Interviewer: The target is a winged-helix domain-containing protein of the ribonuclease R type, from Paraburkholderia, and the binder is an antibody Fv.

Target sequence: MKRDQDLLWGILAVLEASEKGDENDDSIAAALGKTHPDVSFEAIRHHLLLLDDRGLAVQHGAGNWRITDIGHNAVASNPAHVTHMHTRLNQ

Starting design: VH: QVQLVQSGAEVKKPGASVKVSCKASGYTFTRYSIQWVRQAPGQGLEWMGEIFPEIDYAEYTENFKDRVTMTRDTSTSTVYMELSSLRSEDTAVYYCARPEREGGQVLPFAVWGQGTLVTVSS VL: DIQMTQSPSSLSASVGDRVTITCGASENIGDFLNWYQQKPGKAPKLLIYGADNLADGVPSRFSGSGSGTDFTLTISSLQPEDFATYYCQNGLLGYFTFGQGTKVEIK

Computed backbone of the complex, before any changes:
Amino acid sequence: MKRDQDLLWGILAVLEASEKGDENDDSIAAALGKTHPDVSFEAIRHHLLLLDDRGLAVQHGAGNWRITDIGHNAVASNPAHVTHMHTRLNQ
Amino acid sequence: QVQLVQSGAEVKKPGASVKVSCKASGYTFTRYSIQWVRQAPGQGLEWMGEIFPEIDYAEYTENFKDRVTMTRDTSTSTVYMELSSLRSEDTAVYYCARPEREGGQVLPFAVWGQGTLVTVSS
Amino acid sequence: DIQMTQSPSSLSASVGDRVTITCGASENIGDFLNWYQQKPGKAPKLLIYGADNLADGVPSRFSGSGSGTDFTLTISSLQPEDFATYYCQNGLLGYFTFGQGTKVEIK
């Protein structure tokens, strides 16, 4: 499976928008279904592990994920990649 | 002490395959990816791909996807990189490496193996 | 793909000189820029991570700066053990990519 840059930014947007500070992987998949309707749950799981490898997200319990402080900084430094996603996710 | 120890140098003929091992110690093997980087004589560093031992998943760059296979053995904390259909331009030192994470800081290629020289000659 | 371009490709300097190496990224990578030192016959060694953080055991004469697309590695007073090749590397999303390297030689 190839890395999908748009999906990586989409996952970060979902995690950053979380009011609780973390999200269940089922909830992440449901939110991304609006913007990435053909992306499998397995692809989302793989991209979560790619984010973990960069220290941008971390698994917090079984199937729960949280954006890190480093992940917030990545988003803040790259608003064009993420601002579009936040608007779509809040619809 | 975190260590990555690689297998020894290899001499191969064009068309053969080579399998380089990278044995990890001093940490929980499945919690970190392992990267593979090569360096031809007098050349720079080229990232080849990575393996995620937890799920036995590997991803390769376009240049290598048709010829490289990365596998792991969790019982020995070892990853393997196999490169097939060797050519003379595959002569290089092959390194494994992993990231380090300390207190929320990311150290991307913090720990390197010693390198494995693979020489492909006719 | 994010391309990393270093300048210069090589330089000659004397012990005690201030040395500056630059690295440009083809896209905004924030501060996800790392620097490595490699001596002949040895594996690369991490010097700087996140643009400006010194790795453990790295002498304070090394410093990094920059963000976005333009980054600099500085050696404030070059020492004999600093003759090596230096690489920058993109650590943001996507594939890891390295600059082509900068060889620092004694004059």

Where do they meet?

Designer: VH lies against a target helix carrying His46, Leu49, Leu50, Asp53 and Arg54, and reaches the N-terminus around Arg3. VL covers a hydrophobic patch of Leu8, Trp9, Leu56, Ile70 and Ala74. Antibody residues are labelled VH or VL and numbered sequentially along each chain; unlabelled residues are the target's. All structures and outcomes here are model predictions, so experiments might show something different.

Interviewer: What does VL Gly94→Ile do, in CDR-L3?

Designer: The glycine's backbone hydrogen-bonds to Arg3 and Arg54. With the swap, the modelled interaction is about the same. The isoleucine rests against Arg3 and Gln5, and VH Glu50 gains a salt bridge to Arg54, but the glycine's bonds go, as does the bridge from VH Glu59 to Arg3. Gains and losses seem to cancel, and the start remains the running best.

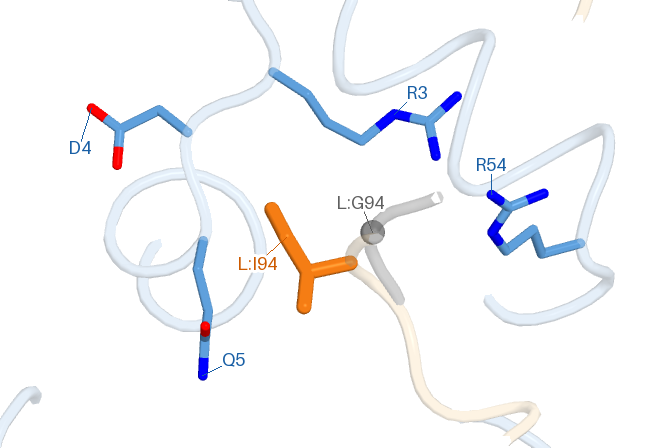
VL Gly94→Ile near Arg3, Gln5 and Arg54, with the old side chain gray, the new one orange and target residues blue. Dashes in these pictures mark polar contacts in a single prediction; the text follows the consensus of the predictions, so the two can differ.

Interviewer: And VL Phe96→Leu, in the same loop?

Designer: The phenylalanine lies against Arg54. The swap is computed to be unfavorable, and the model cannot place the antibody reliably. An aromatic face suits arginine's flat, charged end, and leucine probably cannot replace it.

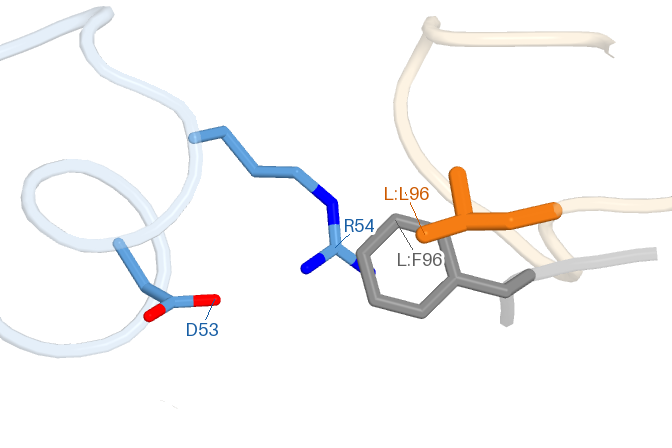
VL Phe96→Leu beside Asp53 and Arg54.

Interviewer: What about VH Phe52→Val / VH Ile55→Leu / VL Gly94→Leu?

Designer: In CDR-H2, VH Phe52 covers Leu49, Leu50 and Asp53, and VH Ile55 meets Leu49. VL Gly94 has its two backbone bonds. This design is less likely to bind, by the model, and its position is uncertain. Valine may be too short to reach the helix, though any of the three swaps could be responsible.

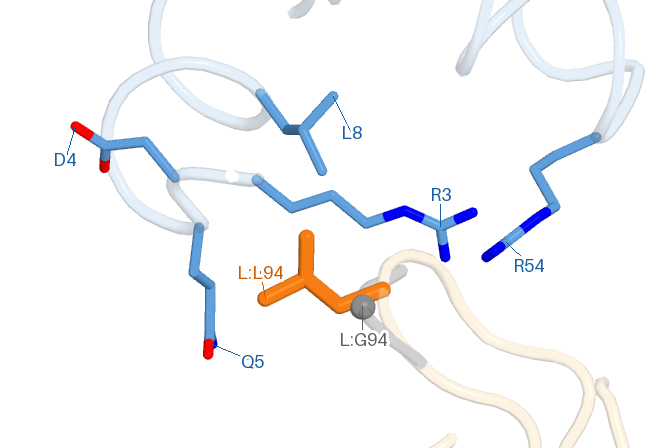
VL Gly94→Leu among Arg3, Gln5, Leu8 and Arg54.

Interviewer: How does VH Ser33→Val / VH Ile55→Thr / VL Gly94→Ser fare?

Designer: VH Ser33, in CDR-H1, hydrogen-bonds to Asp53, while the other two make the contacts just described. The modelled interaction gets weaker, with no dependable arrangement to inspect. Valine lacks the hydroxyl that serves Asp53, which is one plausible cost.

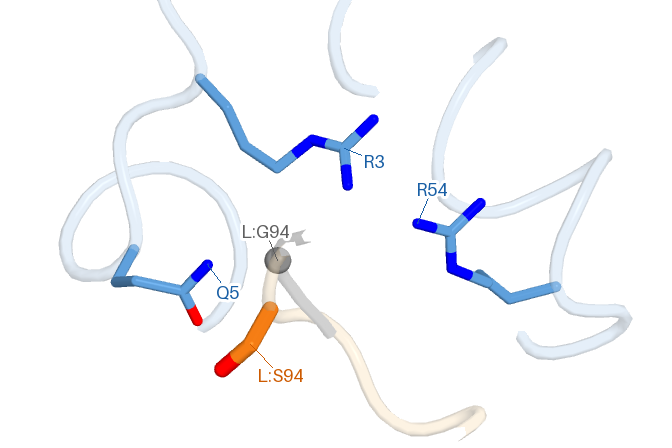
VL Gly94→Ser with Arg3, Gln5 and Arg54.

Interviewer: Take VH Pro99→Val / VH Gly104→Arg / VL Leu93→Phe.

Designer: In CDR-H3, VH Pro99 only grazes Asp53, and VH Gly104 just brushes Ile70. VL Leu93 nestles among Leu8, Trp9 and Leu56. The combination is computed to be strongly unfavorable, and the docking is unresolved. Phenylalanine may crowd that pocket, or replacing the proline and glycine may reshape CDR-H3.

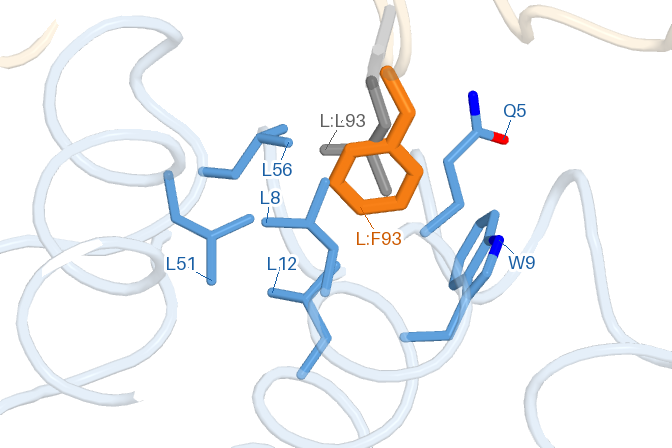
VL Leu93→Phe amid Leu8, Trp9, Leu51 and Leu56.

Interviewer: What happens with VH Ser33→Lys / VH Glu50→Phe / VH Ile55→Phe?

Designer: VH Ser33 bonds to Asp53, and VH Ile55 touches Leu49. VH Glu50 forms a salt bridge with Arg3 but sits near the like charge of Asp53. By the model, this design is much less likely to bind, and no clear complex emerges. Three bulkier side chains and a lost salt bridge may outweigh any relief from repulsion.

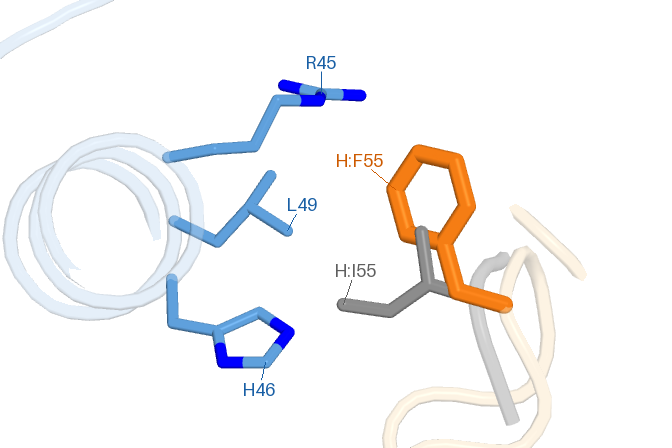
VH Ile55→Phe, laid onto the earlier design's pose, near Arg45, His46 and Leu49.

Interviewer: And VH Tyr32→His / VH Phe52→Leu / VH Glu54→Gln?

Designer: VH Tyr32 has no consistent contact, VH Phe52 spans Leu49, Leu50 and Asp53, and VH Glu54 skims Arg45 and Leu49. The modelled interaction gets stronger, making this the running best. The new leucine and glutamine both lean on Leu49, and the histidine just reaches Asp53. VH Ser33 adds a backbone bond to Asp53 and VH Glu50 bridges to Arg54, although some contacts with Arg3 fade. VH may sit better on the helix, but no single swap can be credited.

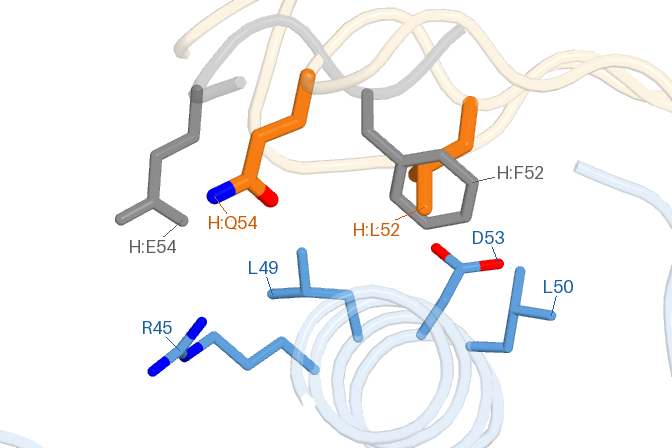
VH Phe52→Leu / VH Glu54→Gln facing Arg45, Leu49, Leu50 and Asp53.

Interviewer: From there, what about VH Glu59→Leu / VH Arg101→Ser / VL Tyr95→Arg?

Designer: VH Glu59 and VL Tyr95 now make only glancing contact with the N-terminus. VH Arg101 holds Asp52 through a salt bridge and a bond to its backbone. The modelled interaction gets much weaker, and the placement is unreliable. Serine cannot keep that charge pair, and a new arginine near Arg3 could add repulsion.

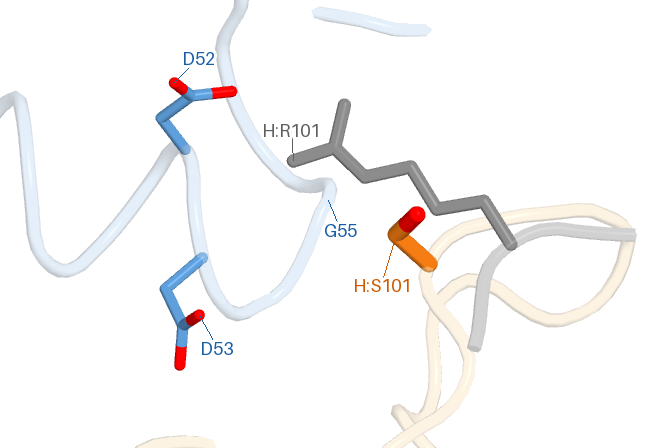
VH Arg101→Ser, laid onto the earlier design's pose, by Asp52, Asp53 and Gly55.

Interviewer: How about VH Ser33→Gly / VH Leu52→Arg / VL Phe96→Tyr?

Designer: VH Ser33 bonds to Asp53 through both backbone and side chain, VH Leu52 meets Leu49, and VL Phe96 lies against Arg54. These swaps are computed to be very unfavorable, leaving the geometry in doubt. Removing a partner for Asp53 and putting a charge against Leu49 are both plausible costs.

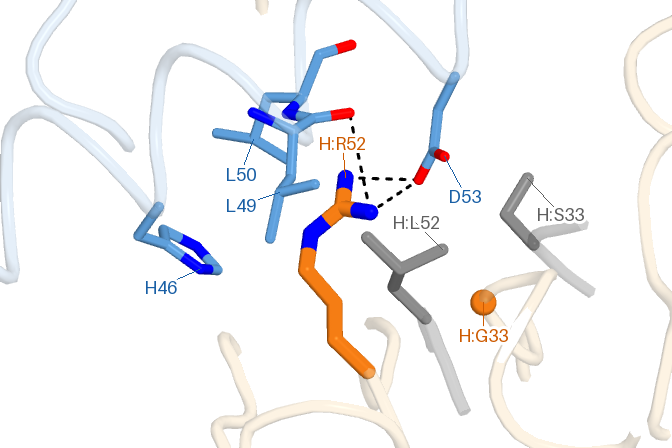
VH Leu52→Arg / VH Ser33→Gly with His46, Leu49, Leu50 and Asp53.

Interviewer: What does VH Ser33→Val do alone?

Designer: The serine has those two bonds to Asp53. With valine, the design is far less likely to bind, by the model, which finds no convincing fit. In this setting the hydroxyl seems important, perhaps because a covered carboxylate needs a hydrogen-bond donor in place of water.

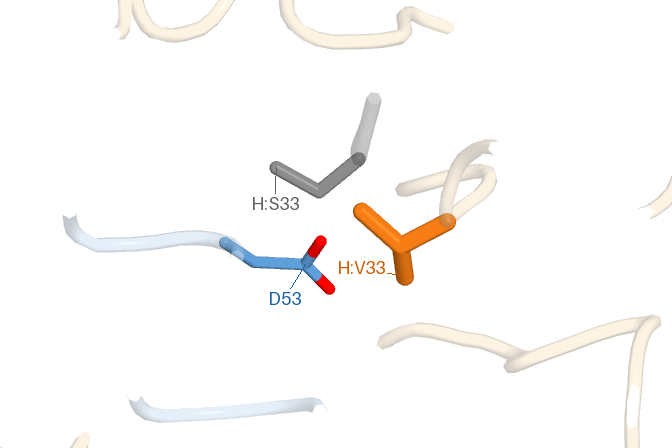
VH Ser33→Val next to Asp53.

Interviewer: And VH Ile55→Thr alone?

Designer: The isoleucine sits against His46 and Leu49. The swap is computed to be roughly neutral, so the running best stands. Threonine only grazes those residues and VH Tyr57 leaves Leu50, but VH Leu52 reaches Leu50 and VH Glu59 regains its bridge to Arg3. The neighbors appear to compensate.

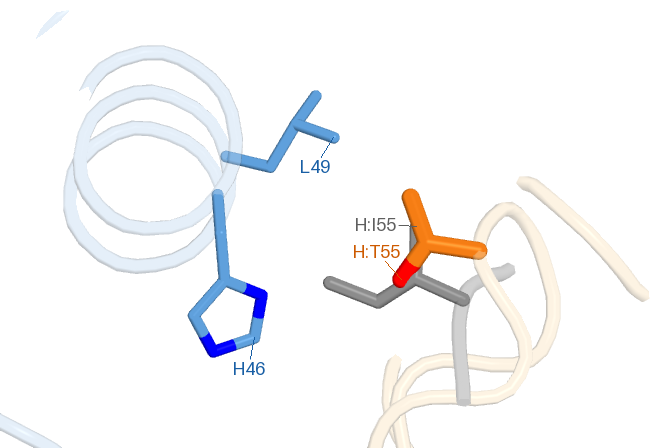
VH Ile55→Thr beside His46 and Leu49.

Interviewer: What comes of VL Leu93→Gly / VL Gly94→Ser / VL Phe96→Leu?

Designer: VL Leu93 fits among Leu8, Trp9, Leu51 and Leu56, and its backbone bonds to Gln5. VL Gly94 bonds to Arg3 and Arg54, and VL Phe96 covers Arg54. The modelled interaction gets far weaker, without a trustworthy structure. Glycine would leave the pocket empty, and losing the ring is already unfavorable in the starting design.

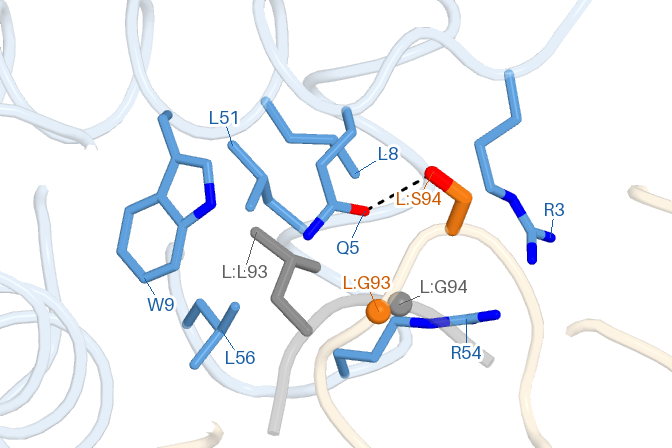
VL Leu93→Gly / VL Gly94→Ser near Arg3, Leu8, Trp9, Arg54 and Leu56.

Interviewer: And VH Ser33→Val / VH Ile55→Thr / VH Tyr57→Ile / VH Pro99→Asn?

Designer: VH Ser33 bonds to Asp53, which VH Pro99 hardly reaches. VH Ile55 meets His46 and Leu49, while VH Tyr57 bonds to Arg3 and lies against His46 and Leu50. This design is much more likely to bind, by the model, and becomes the running best.

The asparagine hydrogen-bonds to both the side chain and backbone of Asp53, while the valine keeps a backbone bond and presses against it. The threonine bonds to His46, which VH Ile57 and VH Leu52 also contact. VH Glu50 is no longer close to the like charge of Asp53. Asparagine plausibly takes over the serine's job, which would explain why valine is tolerated here but not alone, though its contribution is not isolated.

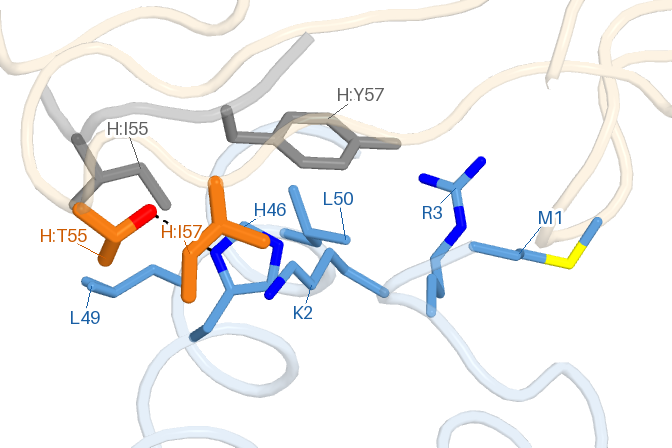
VH Tyr57→Ile / VH Ile55→Thr around Arg3, His46, Leu49 and Leu50.

Interviewer: What about VL Glu27→Asp, in CDR-L1?

Designer: The glutamate just brushes Asn78. The modelled interaction is essentially unchanged, and the swap is not kept. The shorter aspartate makes no lasting contact, which suggests that this edge contributes little.

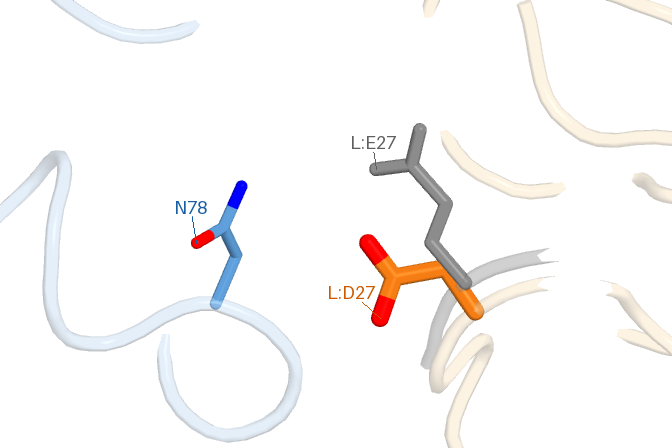
VL Glu27→Asp near Asn78.

Interviewer: What does VL Gly94→Ile do in this background?

Designer: The glycine still bonds through its backbone to Arg3 and Arg54. Here the swap is computed to be favorable, and it joins the running best. Isoleucine now settles against Gln5 and Leu8, while VL Tyr95 loses touch with Gln5. Reaching Leu8 may extend the hydrophobic contact beside VL Leu93, something the same swap does not achieve in the starting design.

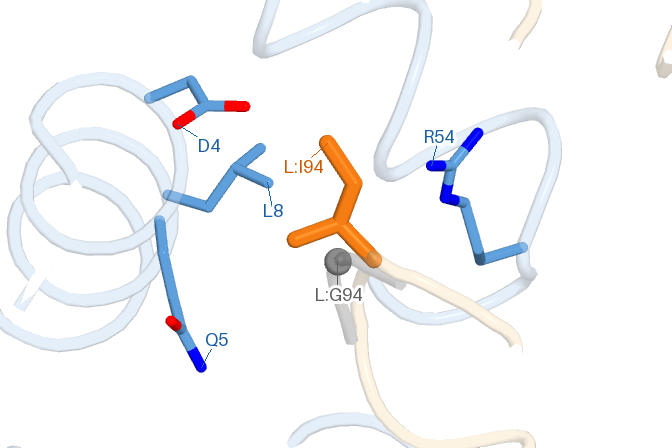
VL Gly94→Ile with Asp4, Gln5, Leu8 and Arg54.

Interviewer: And VH Thr55→Ala / VL Phe32→Pro / VL Phe96→Tyr?

Designer: VH Thr55 bonds to His46, VL Phe32 in CDR-L1 spreads across Leu56, Ile70, Asn73 and Ala74, and VL Phe96 lies against Arg54. The modelled interaction gets much weaker. Neither alanine nor proline keeps a steady contact, whereas tyrosine still covers Arg54. The first two swaps are therefore the likelier causes.

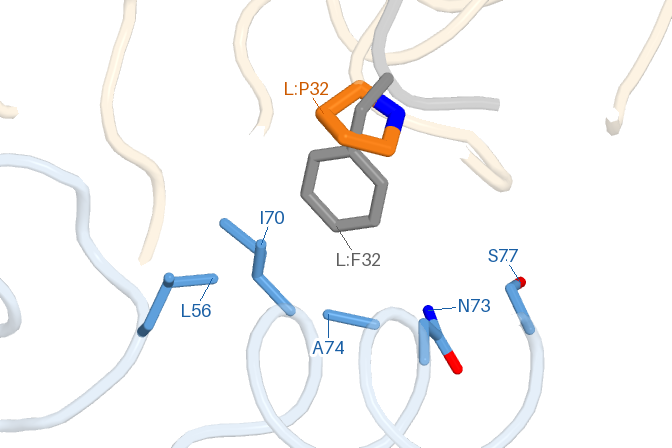
VL Phe32→Pro opposite Leu56, Ile70, Asn73 and Ala74.

Interviewer: Which design comes out best overall?

Designer: The one carrying VH Tyr32→His / VH Ser33→Val / VH Phe52→Leu / VH Glu54→Gln / VH Ile55→Thr / VH Tyr57→Ile / VH Pro99→Asn / VL Gly94→Ile. By the model, it is far more likely to bind than the start, and its interface is predicted with confidence.

Final design: VH: QVQLVQSGAEVKKPGASVKVSCKASGYTFTRHVIQWVRQAPGQGLEWMGEILPQTDIAEYTENFKDRVTMTRDTSTSTVYMELSSLRSEDTAVYYCARNEREGGQVLPFAVWGQGTLVTVSS VL: DIQMTQSPSSLSASVGDRVTITCGASENIGDFLNWYQQKPGKAPKLLIYGADNLADGVPSRFSGSGSGTDFTLTISSLQPEDFATYYCQNGLLIYFTFGQGTKVEIK

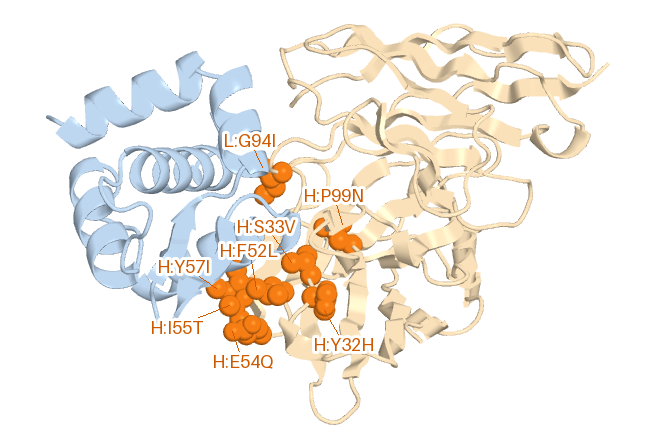
The whole final complex, with the target pale blue, the binder pale orange and side chains that differ from the start as orange spheres.

Interviewer: So what does this target want from a binder?

Designer: The predictions favor matched partners for its charged helix residues: a hydrogen-bond donor for Asp53, here VH Asn99 beside VH Val33; a positive charge for Asp52, from VH Arg101; and both an acid and an aromatic ring for Arg54, from VH Glu50 and VL Phe96. Around His46 and Leu49, they favor moderately sized side chains, with VH Leu52 and VH Ile57 flanking the hydroxyl of VH Thr55. The hydrophobic patch suits aliphatic VL Leu93 against Leu8 and Trp9, VL Ile94 against Leu8, and the ring of VL Phe32 over Leu56, Ile70 and Ala74.

They disfavor leaving Asp53 without a side-chain donor or removing the ring from Arg54. Less certainly, since those swaps come in groups, they disfavor emptying or overfilling the VL Leu93 pocket, losing VL Phe32 or VH Arg101, and putting a charge against Leu49.